# Editing a minibinder against Peptidase S14

The target is Peptidase S14 from Microvirga.

Target sequence: MPTVQHIYCSAIISKKMCDALTSYVFSISAAKGGVDEFVVYLVTGGGNPSSGMELYNFFKARPERTTIYNMSSVDSAGVLFFLGFQTRYGVPASSFMVHQTKFSKAPLPEWYSYSDLKKSELELLAVDQKTHRVIASETASKAEAPLSVEDVETAATRTTIYFAEDALRHGFIEGIVTPTMPIQDVFYLTDQYLAGLPD

Starting binder sequence: GIEIIPIPDDIINPYSAKGLSLVLKIIDELLEEDIRDGREEDEIREPLIPTQGYSLRVIFIVRENPEDIKIKIIEEKVDN

The two are predicted to dock like this:
């Protein structure tokens, strides 16, 4: 019988969240002598882009089957995480939000050096370039109406929300599906759970 | 004084890559003018960059060494 591990993830995308999830995947795989499929139920307002990209690459590199459901909102860095999965669904009342990565609005009136601003510009350009390429490449194969890299850049600049039917058309998801979750054996990864872990 | 820099009609988030690129481009252009015109070190420039719904006042101190340039960005409400 196939071993399926279910994870309900409702959290901000942070380094702490990323470490907790990846550690859990390794530990549960060892404890069960391997896992055939991971099924994730995701809600996230986004967070750290580097952690989102790490989760994308982590799940892309996994040998198991991977399935993910957007259970409400998957925003910003969360879109990268979501796109790391082979099989992608959203519930009917779900959405994705894509926007530009922003320079943090540090305490005003802070003085910046020219080189610090240039470094920030270059870092933001690199993050945006990687993000737009991932979104375009990962959605293309499932899309009725594929988004080019340029289309994704435009959508991000304008802050675009894709409701379930738009997300389906553009290939973020391959179906609009309400899951039936198992009664037990679900790892519940939340901001409350993360707050209980040591720093 | 107010230096108003024309910007594209596009909506630009001033704290995004495109917004920072615009700010840095404007600073570079003003610094090139300052060198050509022989402006002295420590001169303060305050261009105003209009955006959707507000303006960015960019304050910078002219320096010969780029590492010594200091920049402050202030959001200001658009006049209406």
């Amino acid at each position: 019988m196939p071993t399926v591990q279910h994870i309900y993830c409702s959290a901000i995308i942070s380094k702490k969240m990323c470490d907790a999830l990846t550690s859990y995947v390794f530990s549960i795989s060892a404890a069960k002598g391997g896992v055939d499929e991971f099924v994730v139920y995701l809600v996230t307002g986004g967070g750290n882009p580097s952690s989102g990209m790490e989760l994308y690459n982590f799940f892309k590199a996994r040998p198991e089957r991977t399935t993910i459901y957007n259970m409400s909102s998957v925003d910003s860095a969360g879109v990268l995480f979501f796109l790391g999965f082979q099989t992608r669904y959203g519930v009917p009342a779900s959405s994705f939000m894509v926007h530009q990565t922003k320079f943090s609005k540090a305490p005003l009136p802070e003085w910046y050096s020219y080189s610090d601003l240039k470094k920030s510009e270059l870092e933001l350009l690199a993050v945006d370039q990687k993000t737009h390429r991932v979104i375009a490449s990962e959605t293309a194969s499932k899309a009725e109406a594929p988004l080019s890299v340029e289309d994704v850049e435009t959508a991000a600049t304008r802050t675009t929300i894709y409701f379930a039917e738009d997300a389906l058309r553009h290939g973020f998801i391959e179906g609009i599906v309400t899951p039936t979750m198992p009664i037990q054996d679900v790892f519940y990864l939340t901001d409350q759970y993360l707050a209980g872990l040591p720093d | 004084g107010i230096e108003i820099i024309p910007i594209p009609d596009d909506i630009i988030n001033p704290y995004s890559a495109k917004g920072l690129s615009l700010v840095l481009k404007i600073i570079d252009e003003l610094l090139e003018e300052d060198i050509r015109d022989g402006r002295e070190e420590d001169e303060i420039r305050e261009p105003l960059i209009p955006t959707q719904g507000y303006s960015l006042r960019v304050i910078f101190i002219v320096r010969e060494n780029p590492e010594d340039i200091k920049i402050k960005i202030i959001e200001e409400k658009v006049d209406n």

All structures and binding outcomes here come from prediction, not from measurement.

## Trial 1

Binder K70 rests against target W111, while binder I73 grazes target L108 and L117. What does K70->Y + I73->V do to the starting design?

Result: Predicted binding is weaker. The model cannot place the variant reliably, so no contacts explain why.

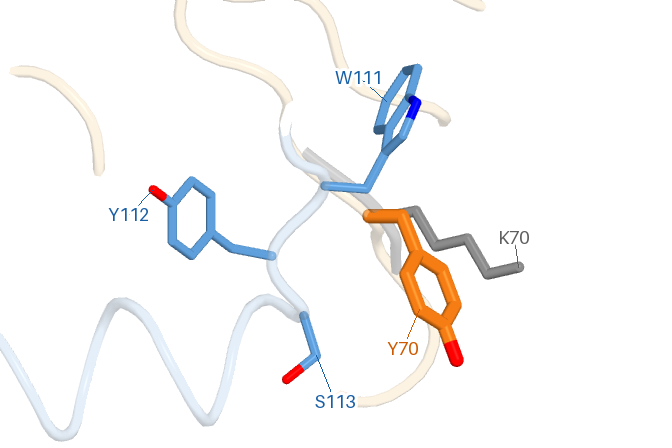
K70->Y beside target W111, Y112 and S113, with the old side chain gray, the new one orange and target residues blue. The close-ups each come from a single predicted structure, whose polar contacts are dashed; the description keeps to bonds found in a majority of the models.

## Trial 2

In the binder's fourth strand, I71 pairs its backbone with target Y112 and touches target Y114 and L117. Binder K72 meets target W111. How does I71->M + K72->N fare?

Result: It underperforms in silico, with no dependable pose. Both replacements are generally less suited to strands, which may disturb the pairing.

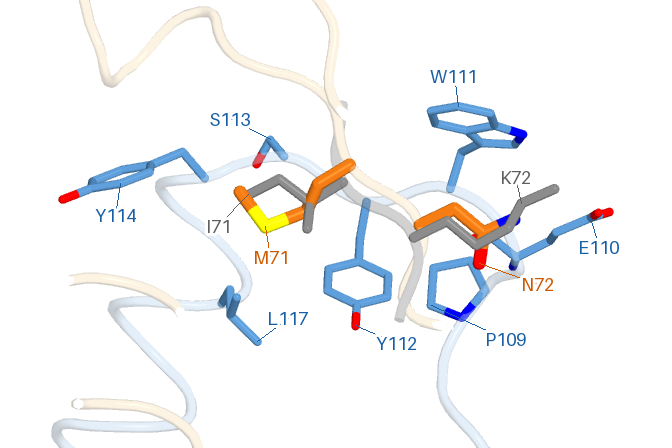
I71->M + K72->N near target W111, Y112, Y114 and L117.

## Trial 3

Binder A17, in the helix, sits against target L124 and L125, and binder loop residue P66 skims target Y114. What follows from A17->G + P66->I?

Result: Predicted binding is stronger, and this becomes the current lead. Binder I66 now packs against target Y114, while binder G17 makes only faint contact. Added hydrophobic packing or relief of crowding could be responsible.

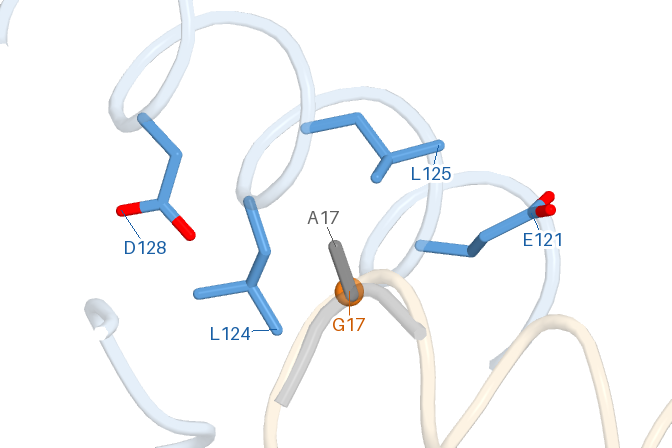
A17->G near target E121, L124 and L125.

## Trial 4

Binder loop residue S16 touches target Q100, and binder helix residue L20 lies against target S120 and E121. What happens with S16->H + L20->N?

Result: The predicted effect is strongly negative, and the pose is uncertain. Asparagine probably sacrifices hydrophobic packing, though histidine may also fit poorly.

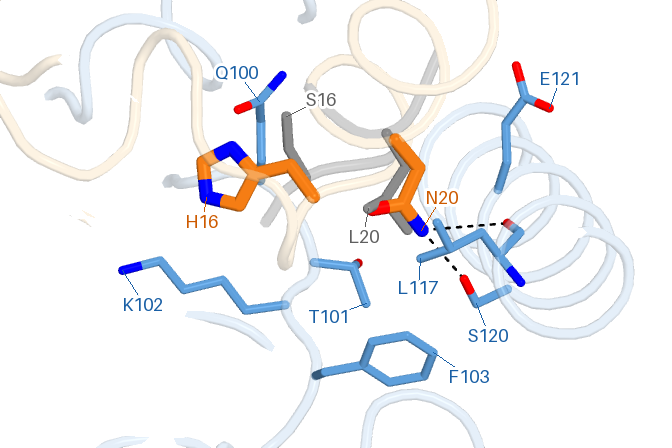
S16->H + L20->N near target Q100, F103, S120 and E121.

## Trial 5

Binder D10, in a loop, brushes target T157, and binder K70 contacts target W111. Does D10->L + K70->Y help or hurt?

Result: The pair is predicted to weaken binding. Binder L10 finds no steady partner, and although binder Y70 touches target W111 and S113, binder K72 loses target E110. Removing a positive charge near that glutamate may contribute.

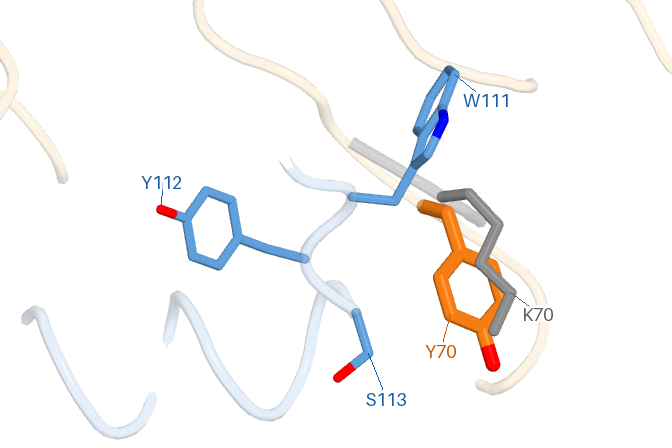
K70->Y beside target W111, Y112 and S113.

## Trial 6

Neither L31 in the binder's helix nor F60 in its third strand steadily touches the target. What does L31->Y + F60->Y change?

Result: It outperforms the current lead in silico and replaces it. Neither tyrosine makes steady target contact, and binder I71 loses its packing with target Y114. The contacts do not explain the gain.

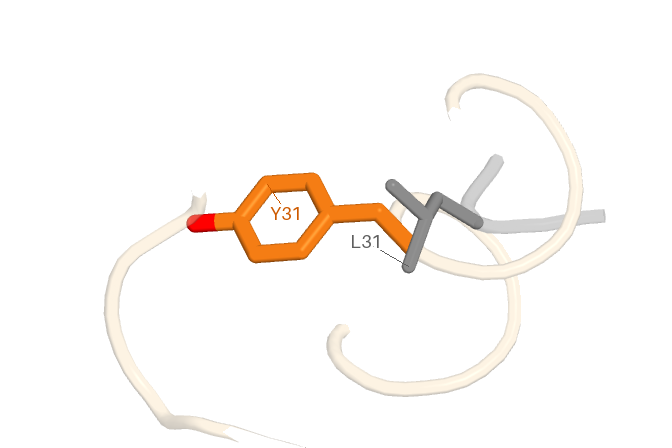
L31->Y, with no target residue close enough to draw.

## Trial 7

Binder I27, in the helix, and binder I66 both press against target Y114. How does the conservative pair I27->L + I66->V compare?

Result: Predicted binding is weaker. Binder V66 keeps target Y114, and binder I69 and I71 regain it, but binder L27 merely grazes target L117. Binder E75 also loses its salt bridge to target K105. Side-chain shape may matter here as well as hydrophobicity.

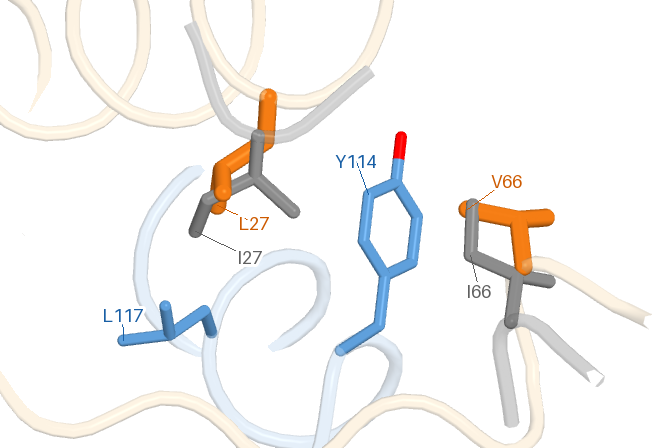
I27->L + I66->V near target Y114 and L117.

## Trial 8

Binder loop residues I12 and S16 touch target T157 and Q100, respectively. What comes of I12->Q + S16->Y?

Result: The predicted effect is negative. Binder Y16 spreads across target Q100, T101 and K102, but binder Q12 has no steady partner. Among other shifts, binder N13 loses target K102, so tyrosine may displace useful contacts.

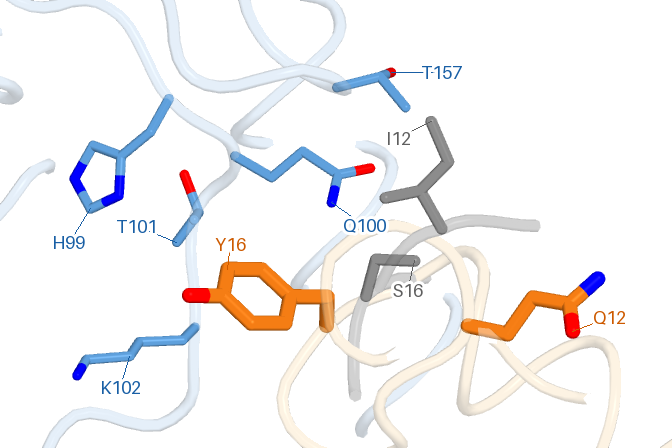
I12->Q + S16->Y near target Q100, T101, K102 and T157.

## Trial 9

Binder I12 leans on target T157, while binder G17 lightly touches target T101, E121, L124 and L125. What about I12->H + G17->R?

Result: By the model, the variant is far less likely to bind, and it has no reliable placement. Arginine may be too bulky where the helices meet, though losing isoleucine could also matter.

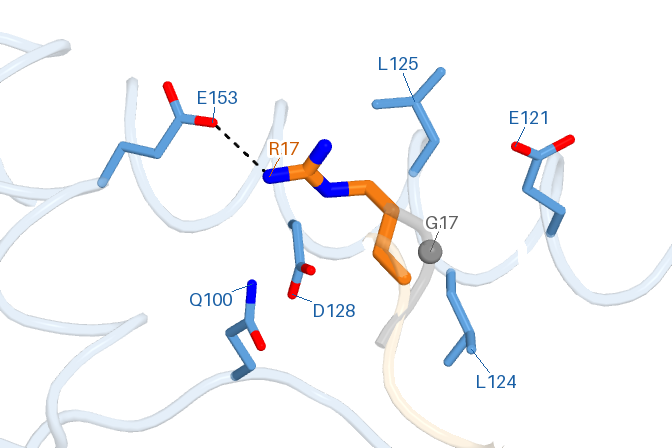
G17->R near target E121, L124, L125 and D128.

## Trial 10

Binder I12 and I27 contact target T157 and Y114, respectively. Where does I12->N + I27->M leave the design?

Result: Predicted binding is much weaker, with no trustworthy pose. Replacing both branched side chains may loosen two separate patches at once.

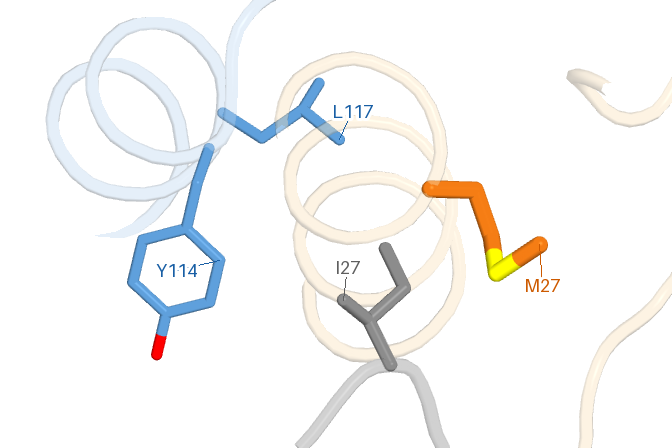
I27->M, laid onto the earlier design's pose, near target Y114 and L117.

## Trial 11

Binder S16 meets target Q100, while binder I71 pairs with target Y112 and touches target L117. What is the effect of S16->N + I71->F?

Result: It underperforms in silico. Binder F71 keeps the backbone bond but trades target L117 for Y114, and binder N16 makes only glancing contact. The pose shifts, adding some contacts while the binder loop loses packing with target T157, K102 and F103. The larger ring may push the binder out of alignment.

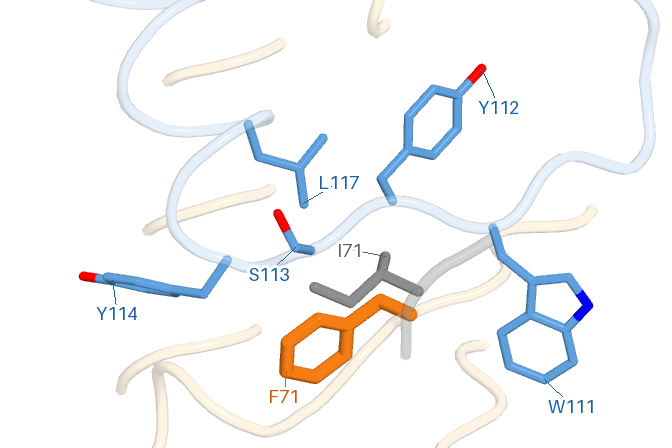
I71->F near target Y112, Y114 and L117.

## Trial 12

Binder loop residue Y15 forms a backbone hydrogen bond with target F103 and lies against target F103 and K105. Binder L20 touches target F103, S120 and E121. How does Y15->S + L20->E fare?

Result: The pair is predicted to weaken binding greatly, and the pose is unresolved. Plausible causes are lost aromatic packing and a negative charge beside target E121.

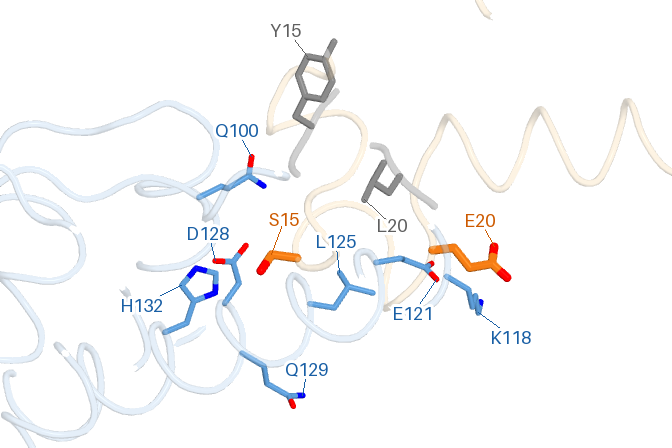
Y15->S + L20->E, laid onto the earlier design's pose, with target Q100, K118, E121 and L125.

## Trial 13

Binder loop neighbors I12 and N13 rest on target T157 and K102, respectively. What does I12->E + N13->Q do?

Result: The predicted effect is negative. Binder Q13 keeps target K102, but binder E12 only skims target T157 and R158. The nearby opposite charge apparently does not make up for lost packing.

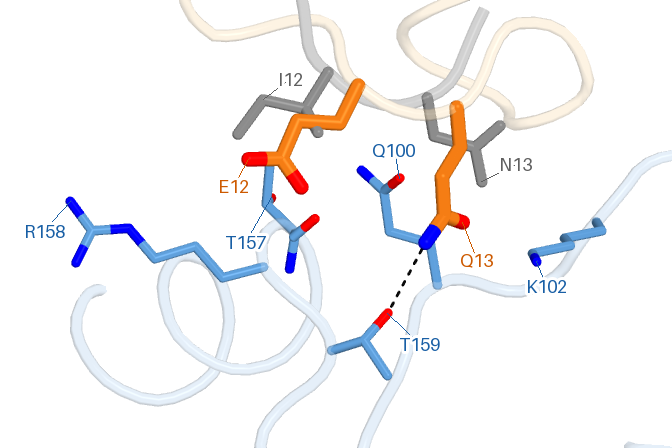
I12->E + N13->Q near target K102, T157 and R158.

## Trial 14

Binder G17 brushes target residues including L124 and L125, and binder K70 lies on target W111. Is G17->A + K70->N a gain or a loss?

Result: Predicted binding is weaker. Binder A17 packs against both leucines and binder N70 keeps target W111. Elsewhere, contacts form with target Y114 but break with target K105 and L117. Either edit could be altering the fit.

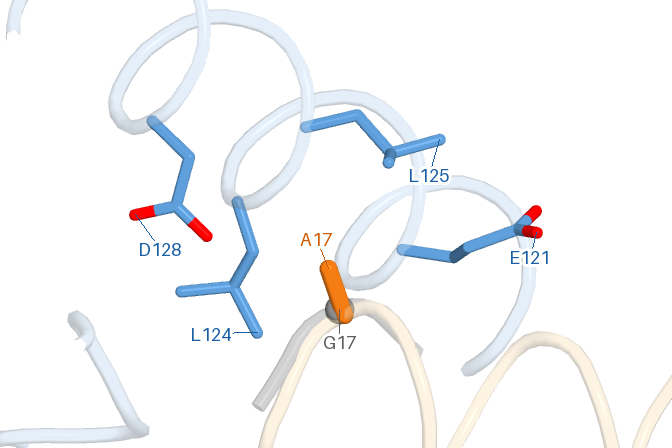
G17->A near target E121, L124 and L125.

## Trial 15

Binder Y15 contacts target F103 and K105, whereas P47, in the binder's second strand, has no steady target partner. What happens with Y15->W + P47->V?

Result: The predicted effect is positive, making this the current lead. Binder W15 keeps the backbone bond and packing and also reaches target Y112. The binder gains contacts with target S113 and Y114, though its I73 and E75 lose theirs. The larger ring is a plausible cause, but valine may contribute.

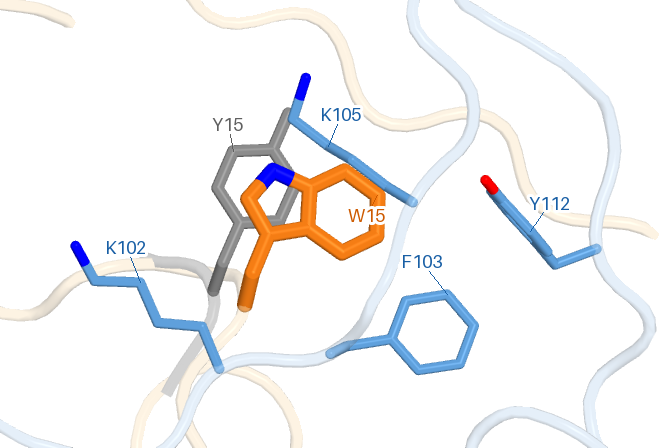
Y15->W near target F103, K105 and Y112.

## Trial 16

Binder W15 spans target F103, K105 and Y112, while binder loop residue E67 grazes target S113, Y114 and S115. How does W15->N + E67->G compare?

Result: By the model, it is less likely to bind. Binder G67 gains a backbone hydrogen bond to target S115, but binder N15 retains only target F103, and binder I74 loses target P109. Lost packing probably outweighs the new bond.

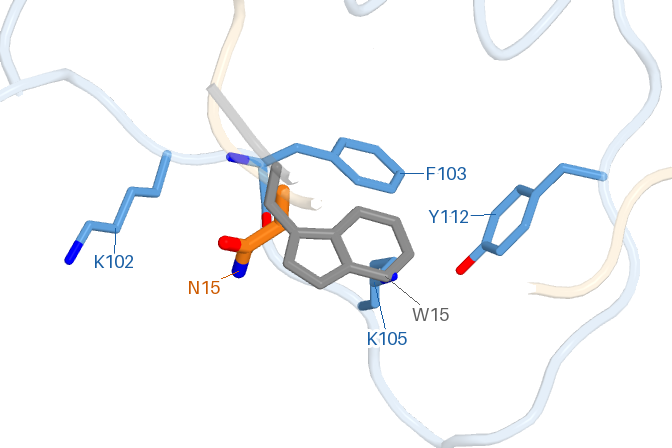
W15->N near target F103, K105 and Y112.

## Trial 17

Binder W15 touches target F103, K105 and Y112, and binder K70 meets target W111 and S113. What follows from W15->Y + K70->W?

Result: It underperforms in silico. Binder Y15 keeps target F103 and adds target L108, but loses the other two partners. Binder W70 adds target Y112 to the lysine's contacts. The smaller ring at 15, the lost lysine or both may be responsible.

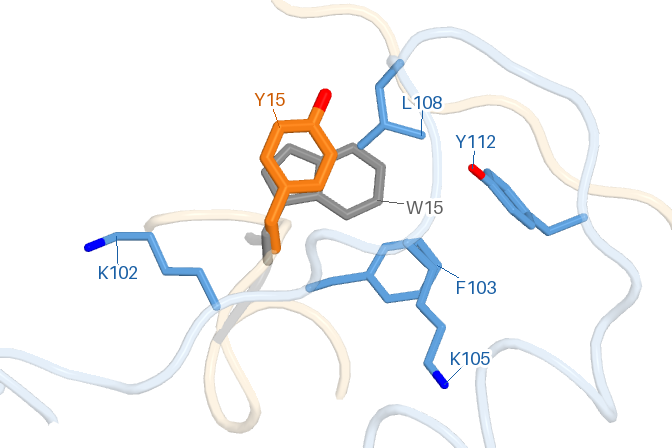
W15->Y near target F103, K105, L108 and Y112.

## The best design and what this target wants

The best design comes from trial 15 and carries Y15->W + A17->G + L31->Y + P47->V + F60->Y + P66->I. Its predicted binding is far stronger than the starting design's, and its interface is modelled with confidence.

Final binder sequence: GIEIIPIPDDIINPWSGKGLSLVLKIIDELYEEDIRDGREEDEIREVLIPTQGYSLRVIYIVRENIEDIKIKIIEEKVDN

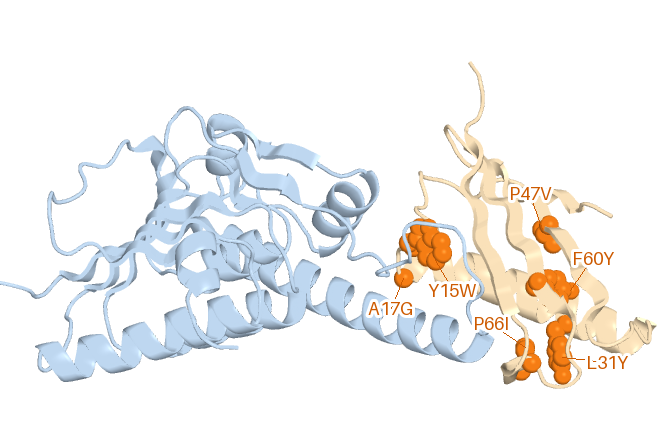
The whole final complex, with the target pale blue, the binder pale orange and side chains that differ from the start as orange spheres.

The predictions favor a binder whose I69 and I71 pair through the backbone with target Y114 and Y112. Binder L24, I27, I66 and I71 give target Y114 hydrophobic packing, and binder D28 hydrogen-bonds to it. Binder I59, I61, K70 and K72 surround target W111. Binder S21 hydrogen-bonds to target E121, while binder D10 and K18 form salt bridges with target R158 and E153.

Because the edits come in pairs, individual preferences remain inferences. On the binder, the predictions favor a large aromatic at 15, small residues at 16 and 17, isoleucine at 12, 27, 66 and 71, leucine at 20 and lysine at 70. They disfavor polar replacements at 12 and 20, small side chains at 15 and added bulk at 16 and 17.